How does a nanobody grip a largely helical surface where greasy side chains lie between charged ones? It has to cover the nonpolar patches without stranding a charge or a hydroxyl. The target here is the ribonuclease VapC from Opitutae.

Target sequence: MTAHYHLDANVVLRFLRNDDPKQSPAAARLFARAKDGKVELSITAVTVAEIFYVLARIYKHARPEAASLILPLCQSAIVGVEQRHRVLDALHRVAKANVDFGDAYLAATAAEHGEQIASFDRDLQAFTDVTTVVPA

Starting nanobody: QVQLVESGGGLVQPGGSLRLSCAASGFTFSDAHMYWVRQAPGKGPEWLSHMYPGLDFAKYTDSVKGRFTISRDNAKNTLYLQMNSLKPDDTAVYYCVAKDLFEAGPDYWGQGTQVTVSS

Folding the sequences together gives this model.
């Protein structure tokens, strides 16, 4: 049986940023083992959102840049991604419309179901394939 | 086997334009971080632009921002650098560089193409 790990945001951040002399190589070795089929890795949509927040708000990456850093990880067969199609759709929406991942994920969810968004947020108007309803 | 082949270099007058191409093979182009790097005589390498995989996002160093545009065509496995408003200081050998997120080992470099901006 192959060991299965659920990734936390910090492990992924050290891997993506390569910014810690001990933890970044350790994260890289974990992903290398997964690429070799020695372990299985999974990530939740909530953890993807946390990674995006840290990249955009703490490390000050532009939103499209943060999405571009995360996207190859989430497309890869190396990592099992909760709600992969929806996560990928959200990352594309972030890059195209320059919105936060949370708003993009909401739009991706509504689009997937053919349903509307209830929101006061003007940023959601960037998504022409979903209707945003402002509560009265 | 990874190959990166640059083309489109040459001699151009100040204020002119050139478009560089980089034909890539031997790796999954759409998953790669792609860069343009130049090296002028007597200087170290200058990393000019970074095209991120999978999305239409790019970054530029200050010296070329607003004048140079990086782009990629995943269907043709080709990276481009559109260079406008060229200056004598842009004279250098220009290299295409690729890095795959999950591949261990060194970055892959092309052979380079010479750009000469002559006053």
């Amino acid at each position: 049986m192959t060991a299965h790990y659920h990734l936390d945001a910090n492990v992924v951040l050290r891997f993506l940023r390569n910014d810690d002399p001990k933890q970044s190589p350790a994260a890289a070795r974990l992903f290398a083992r997964a690429k070799d089929g020695k372990v299985e890795l999974s990530i939740t949509a909530v953890t993807v959102a946390e990674i995006f927040y840290v990249l955009a708000r703490i490390y000050k990456h532009a939103r499209p840049e943060a999405a571009s850093l995360i996207l190859p990880l989430c497309q890869s067969a190396i990592v099992g991604v909760e709600q992969r199609h929806r996560v990928l759709d959200a990352l594309h929406r972030v890059a195209k419309a320059n919105v936060d991942f949370g708003d993009a994920y909401l739009a991706a969810t509504a689009a997937e179901h053919g349903e509307q968004i209830a929101s006061f947020d003007r940023d959601l108007q960037a998504f022409t394939d979903v209707t945003t309803v402002v509560p009265a | 086997q990874v190959q990166l082949v640059e083309s489109g270099g040459g001699l151009v007058q100040p204020g002119g334009s050139l478009r560089l191409s980089c034909a890539a093979s031997g790796f999954t182009f759409s998953d790669a971080h792609m860069y343009w790097v130049r090296q002028a005589p007597g200087k170290g390498p200058e990393w000019l632009s970074h095209m991120y995989p999978g999305l239409d996002f790019a970054k530029y160093t200050d010296s070329v921002k607003g004048r140079f545009t990086i782009s990629r065509d995943n269907a043709k496995n080709t990276l481009y650098l559109q260079m406008n408003s060229l200056k004598p200081d842009d004279t250098a050998v220009y290299y295409c560089v690729a890095k795959d997120l999950f591949e261990a080992g060194p970055d892959y470099w092309g052979q380079g193409t010479q750009v000469t901006v002559s006053s």

All structures and outcomes here are computed, with a model judging each interface and nothing measured at the bench. Numbering runs sequentially along each chain, without an antibody scheme.

At the start, the binder's CDR2 lies along the target helix running from P64 past P72, with Y52 hydrogen bonding to the target's E65 and K59 forming a salt bridge to it. From CDR3, L101 and F102 cover a hydrophobic patch around the target's F15, while E103 pairs with the target's K35. Every swap is in the nanobody, and each mutant is made from, and compared with, the best design so far, which I call the working design.

The first mutant is L55T+F57Y, in CDR2. L55 rests against the target's A67, S68, L71, H92 and A95, and F57 against P64 and E65. The mutant's predicted engagement with the target intensifies, and both swaps are kept. T55 covers less surface, retaining A95, but hydrogen bonds to the target's S68. Y57 keeps the old ring's partners, while the binder's K59 stops packing against E65. The new hydrogen bond is a plausible source of the gain, though neither swap is tested alone.

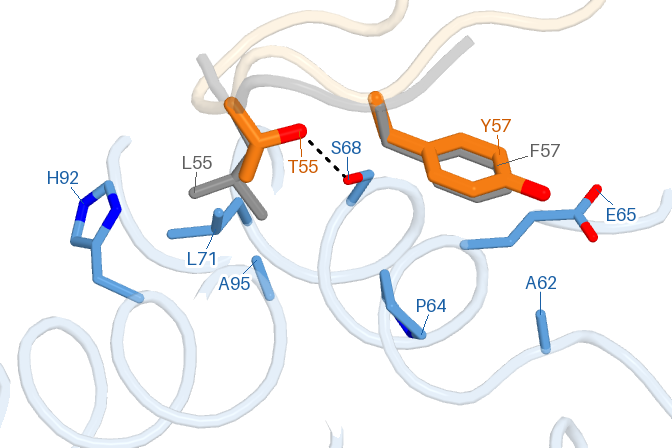
L55T+F57Y near the target's P64, E65, S68 and A95, with old side chains gray, new ones orange and target residues blue. Dashes in these pictures mark polar contacts in a single prediction; only those that persist from model to model count as bonds in the text.

P53I+L101M alters both loops. P53 touches the target's P72, and L101 now lies against F15, L16, P72 and L73. With this pair, the binder is predicted to bind less avidly, so the mutant is set aside. I53 still meets P72, but M101 loses L16. A flexible methionine may fill the patch less snugly than leucine, although the change at 53 could also contribute.

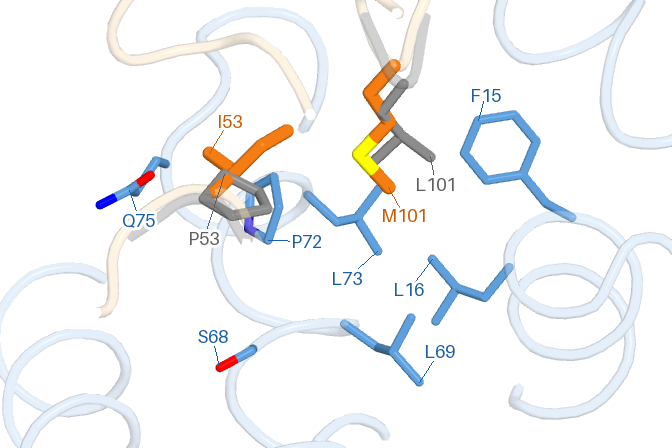
P53I+L101M with the target's F15, L16, P72 and L73.

H33Q replaces a CDR1 histidine that only grazes the target's L69. This mutant is expected to fall short of the working design in binding, and H33 stays. Q33 finds no lasting partner, and the binder's K59 resumes packing on E65. Such small changes hardly explain the loss; perhaps the ring supports the neighboring loops.

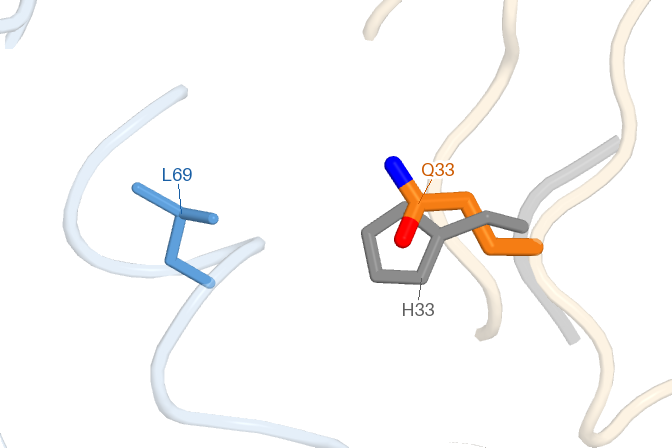
H33Q beside the target's L69.

In G54T+L101I, the glycine just brushes the target's L71 and H92, while the leucine covers F15, L16, P72 and L73. The binder is expected to bind about as tightly, and neither swap is adopted. T54 gains packing on L71, but I101 holds only P72, and the binder's T55 slips off A95. A gain at 54 may be offsetting a loss at 101.

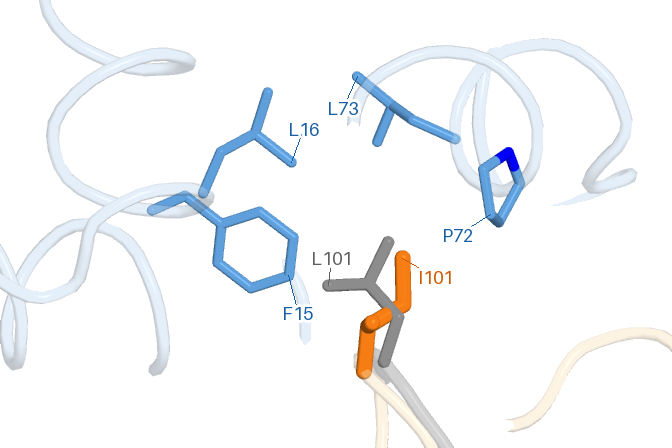
L101I with the target's F15, L16, P72 and L73.

G54L changes that same glycine, on the fringe of the target's L71 and H92, by itself. The swap is predicted to leave the nanobody a stronger binder, and it joins the working design. L54 reaches the target's L71, P72 and Q75. It probably buries helix surface that glycine, lacking a side chain, leaves uncovered.

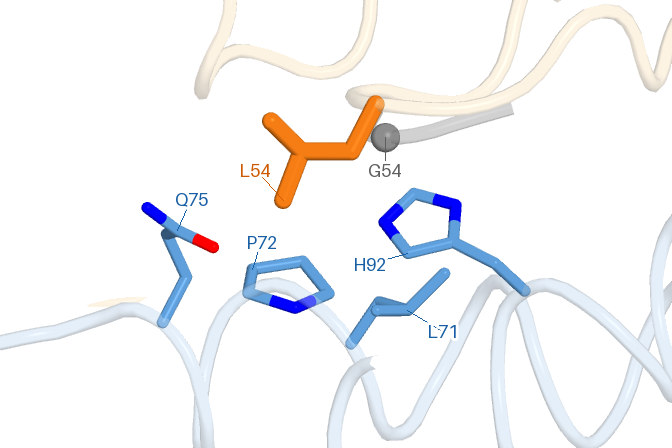
G54L with the target's L71, P72, Q75 and H92.

Y52W enlarges the CDR2 ring that hydrogen bonds to the target's E65 and packs against E65, S68 and L69. Computed engagement with the target fades sharply, so Y52 remains. The model cannot place this mutant with confidence, leaving no contacts to read. Tryptophan is bulkier and lacks the hydroxyl, and either difference could matter.

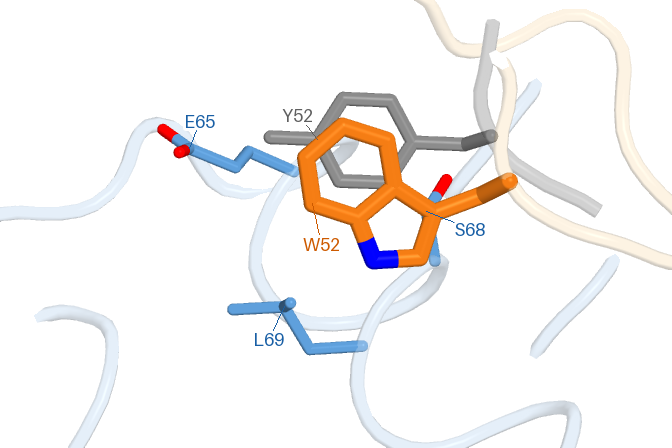
Y52W with the target's E65, S68 and L69.

Y52H puts a smaller polar ring at the same spot against the target's E65, S68 and L69. The binder is predicted to bind far less avidly, and the swap is dropped. Again no reliable pose emerges. Since both a larger and a smaller ring fare badly, I infer that the site needs tyrosine's particular reach, packing on the helix while offering a hydrogen bond to E65.

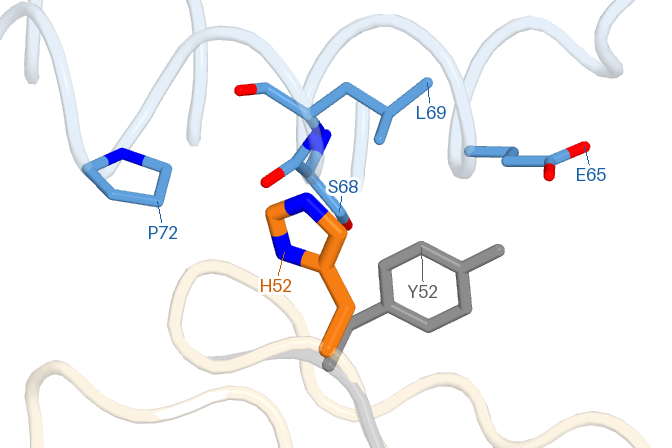
Y52H, laid onto the earlier design's pose, with the target's E65, S68 and L69.

Y57D puts an acid in place of the ring lying on the target's P64 and E65. This mutant is expected to fall far short of the working design in binding, and is discarded. Its placement on the target is uncertain. Aspartate would remove a broad packing face and bring negative charge close to E65, both plausible penalties.

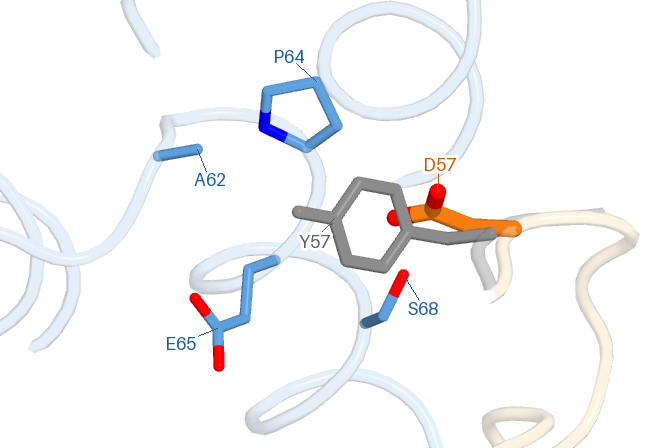
Y57D, laid onto the earlier design's pose, with the target's P64, E65 and S68.

A104P changes a CDR3 residue with no steady hold on the target. The binder is expected to bind more tightly, and the proline is carried forward. P104 makes no lasting contact either, so any benefit is presumably indirect. Proline restricts the backbone and may steady the loop that presents the binder's L101, F102 and E103.

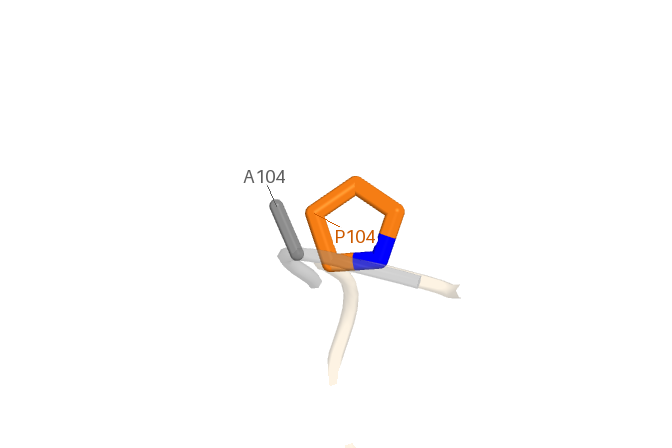
A104P, with no target residue close enough to draw.

P106L+D107E lies farther along CDR3, where neither original residue engages the target. The pair is predicted to leave a much weaker binder and is not kept. The new side chains also stay clear of the target, yet the binder's L101 loses F15, L16 and L73. That suggests a shift in the loop, transmitted to its contacting residues.

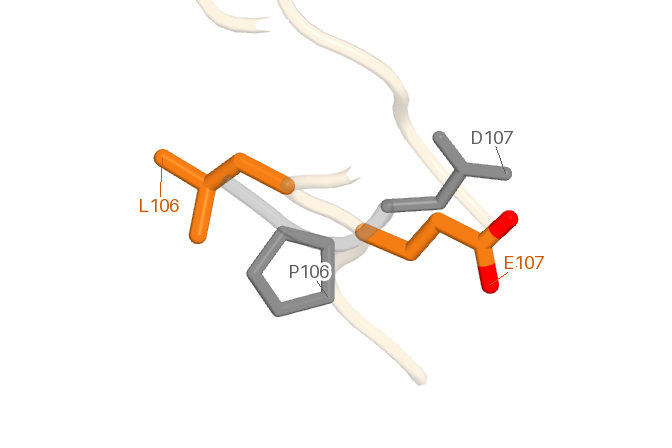
P106L+D107E, with no target residue near enough to show.

D107E alone lengthens an acid that has no regular target partner. Modelled engagement remains about steady, and the working design keeps D107. E107 also makes no sustained contact. The extra methylene seems harmless by itself, so the preceding loss points to P106L or to the combination.

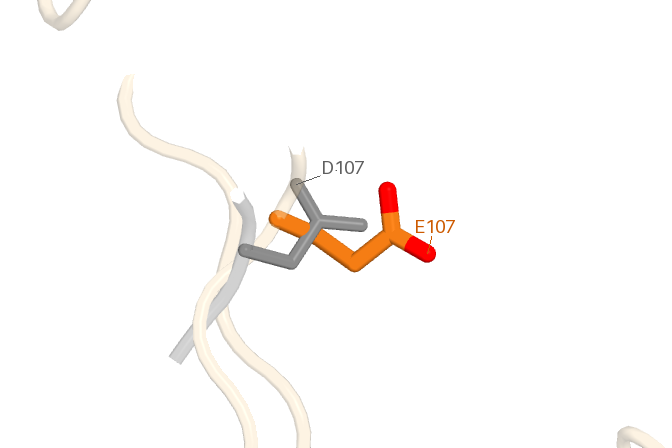
D107E, with no target residue within drawing range.

Y57H+F102L changes two aromatics: Y57 on the target's P64 and E65, and F102 among its F15, F31, L73, S76 and I78. The binder is predicted to bind far less avidly, so both originals stay. The model settles on no trustworthy pose. Each swap shrinks a packing surface, which could loosen both loops, but I cannot apportion the damage.

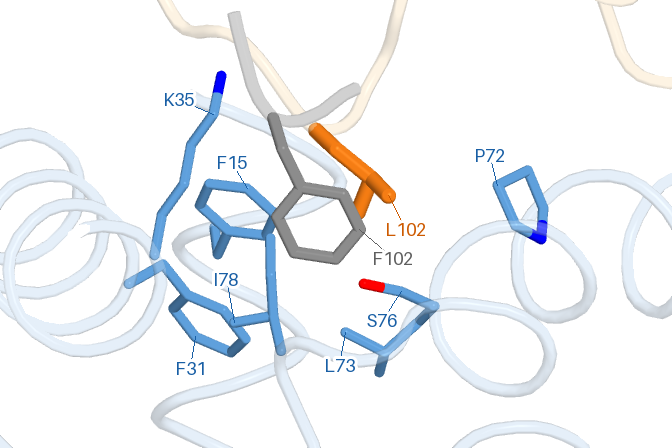
F102L with the target's F15, F31, L73, S76 and I78.

F29I+P106L pairs a CDR1 swap with the CDR3 swap seen earlier; neither old residue holds the target. This mutant is expected to surpass the working design in binding, and both swaps are adopted. I29 and L106 make no steady contacts, so the interface does not explain the gain. L106 is evidently acceptable alongside I29 and D107, which suggests that its effect depends on context, but neither swap earns the credit alone.

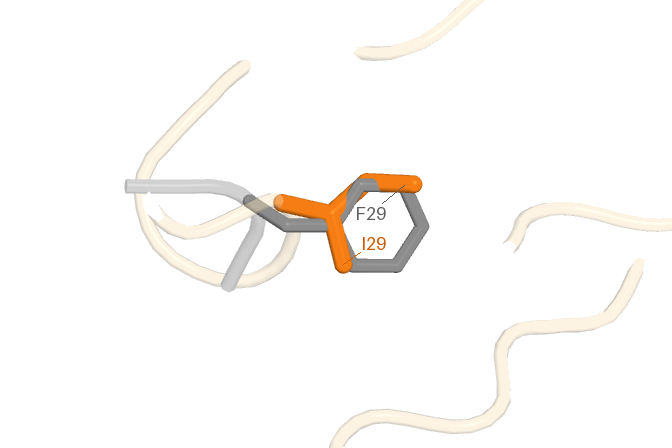
F29I, with no target residue close enough to draw.

F102G strips away the ring nestled among the target's F15, F31, L73, S76 and I78. The binder is expected to bind far less tightly, and F102 is retained. No dependable pose remains. Glycine would leave this hydrophobic patch unfilled and make the loop more flexible, consistent with the phenylalanine acting as an anchor.

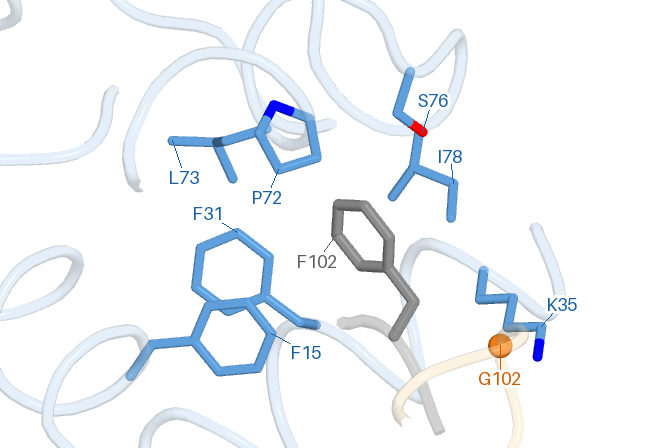
F102G, laid onto the earlier design's pose, with the target's F15, F31, L73, S76 and I78.

P53S replaces the CDR2 proline resting on the target's P72. The swap is predicted to leave a roughly equally good binder, and the working design is unchanged. S53 only skims the target's S68 and P72, so close packing at this position appears dispensable.

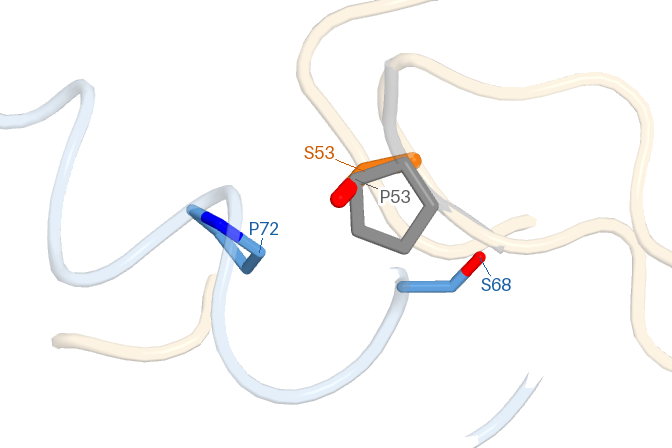
P53S beside the target's S68 and P72.

L54I+E103D alters the leucine on the target's L71, P72 and Q75 and the glutamate paired with its K35. Predicted engagement fades, and the mutant is set aside. I54 keeps the same partners, but D103 loses the salt bridge, and the binder's L101 comes away from F15, L16 and L73. Aspartate may be too short to reach K35 and hold the loop in place, though a cost from I54 cannot be excluded.

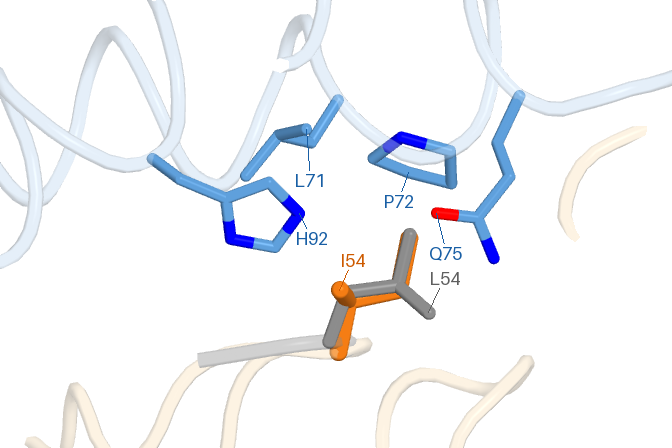
L54I with the target's L71, P72, Q75 and H92.

The best design overall carries F29I+G54L+L55T+F57Y+A104P+P106L. It is predicted to bind far better than the starting nanobody, with a confidently modelled interface.

Final nanobody: QVQLVESGGGLVQPGGSLRLSCAASGFTISDAHMYWVRQAPGKGPEWLSHMYPLTDYAKYTDSVKGRFTISRDNAKNTLYLQMNSLKPDDTAVYYCVAKDLFEPGLDYWGQGTQVTVSS

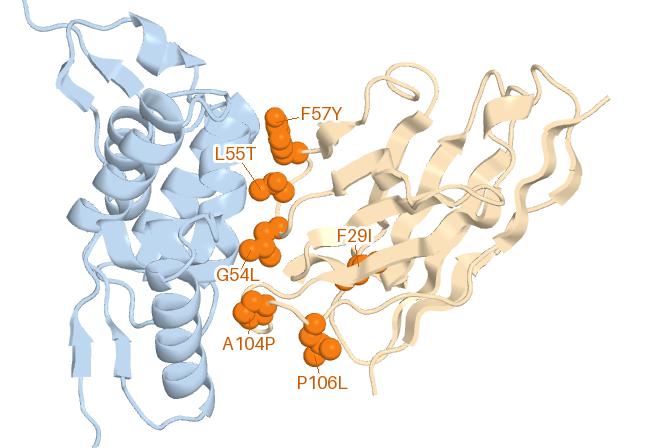
The final complex, with the target pale blue, the binder pale orange and side chains that differ from the start as orange spheres.

The predictions favor a binder that holds this target in two places. Along the helix, CDR2 does best with tyrosine at 52 to hydrogen bond to the target's E65, leucine at 54 to cover L71, P72 and Q75, and a large aromatic at 57 over P64. The favored design also offers T55's hydroxyl to the target's S68 and K59's charge to E65, while position 53 accepts proline or serine. At the hydrophobic patch, CDR3 is best served by leucine at 101 and phenylalanine at 102, with a glutamate at 103 long enough to reach the target's K35.

The same predictions argue against other rings at 52, an acid at 57, a smaller side chain at 102 and glutamine in place of H33. Away from the interface they favor proline at 104, and I29 together with L106. Such positions are best judged in combination, watching for changes that pull the binder's L101 off its patch.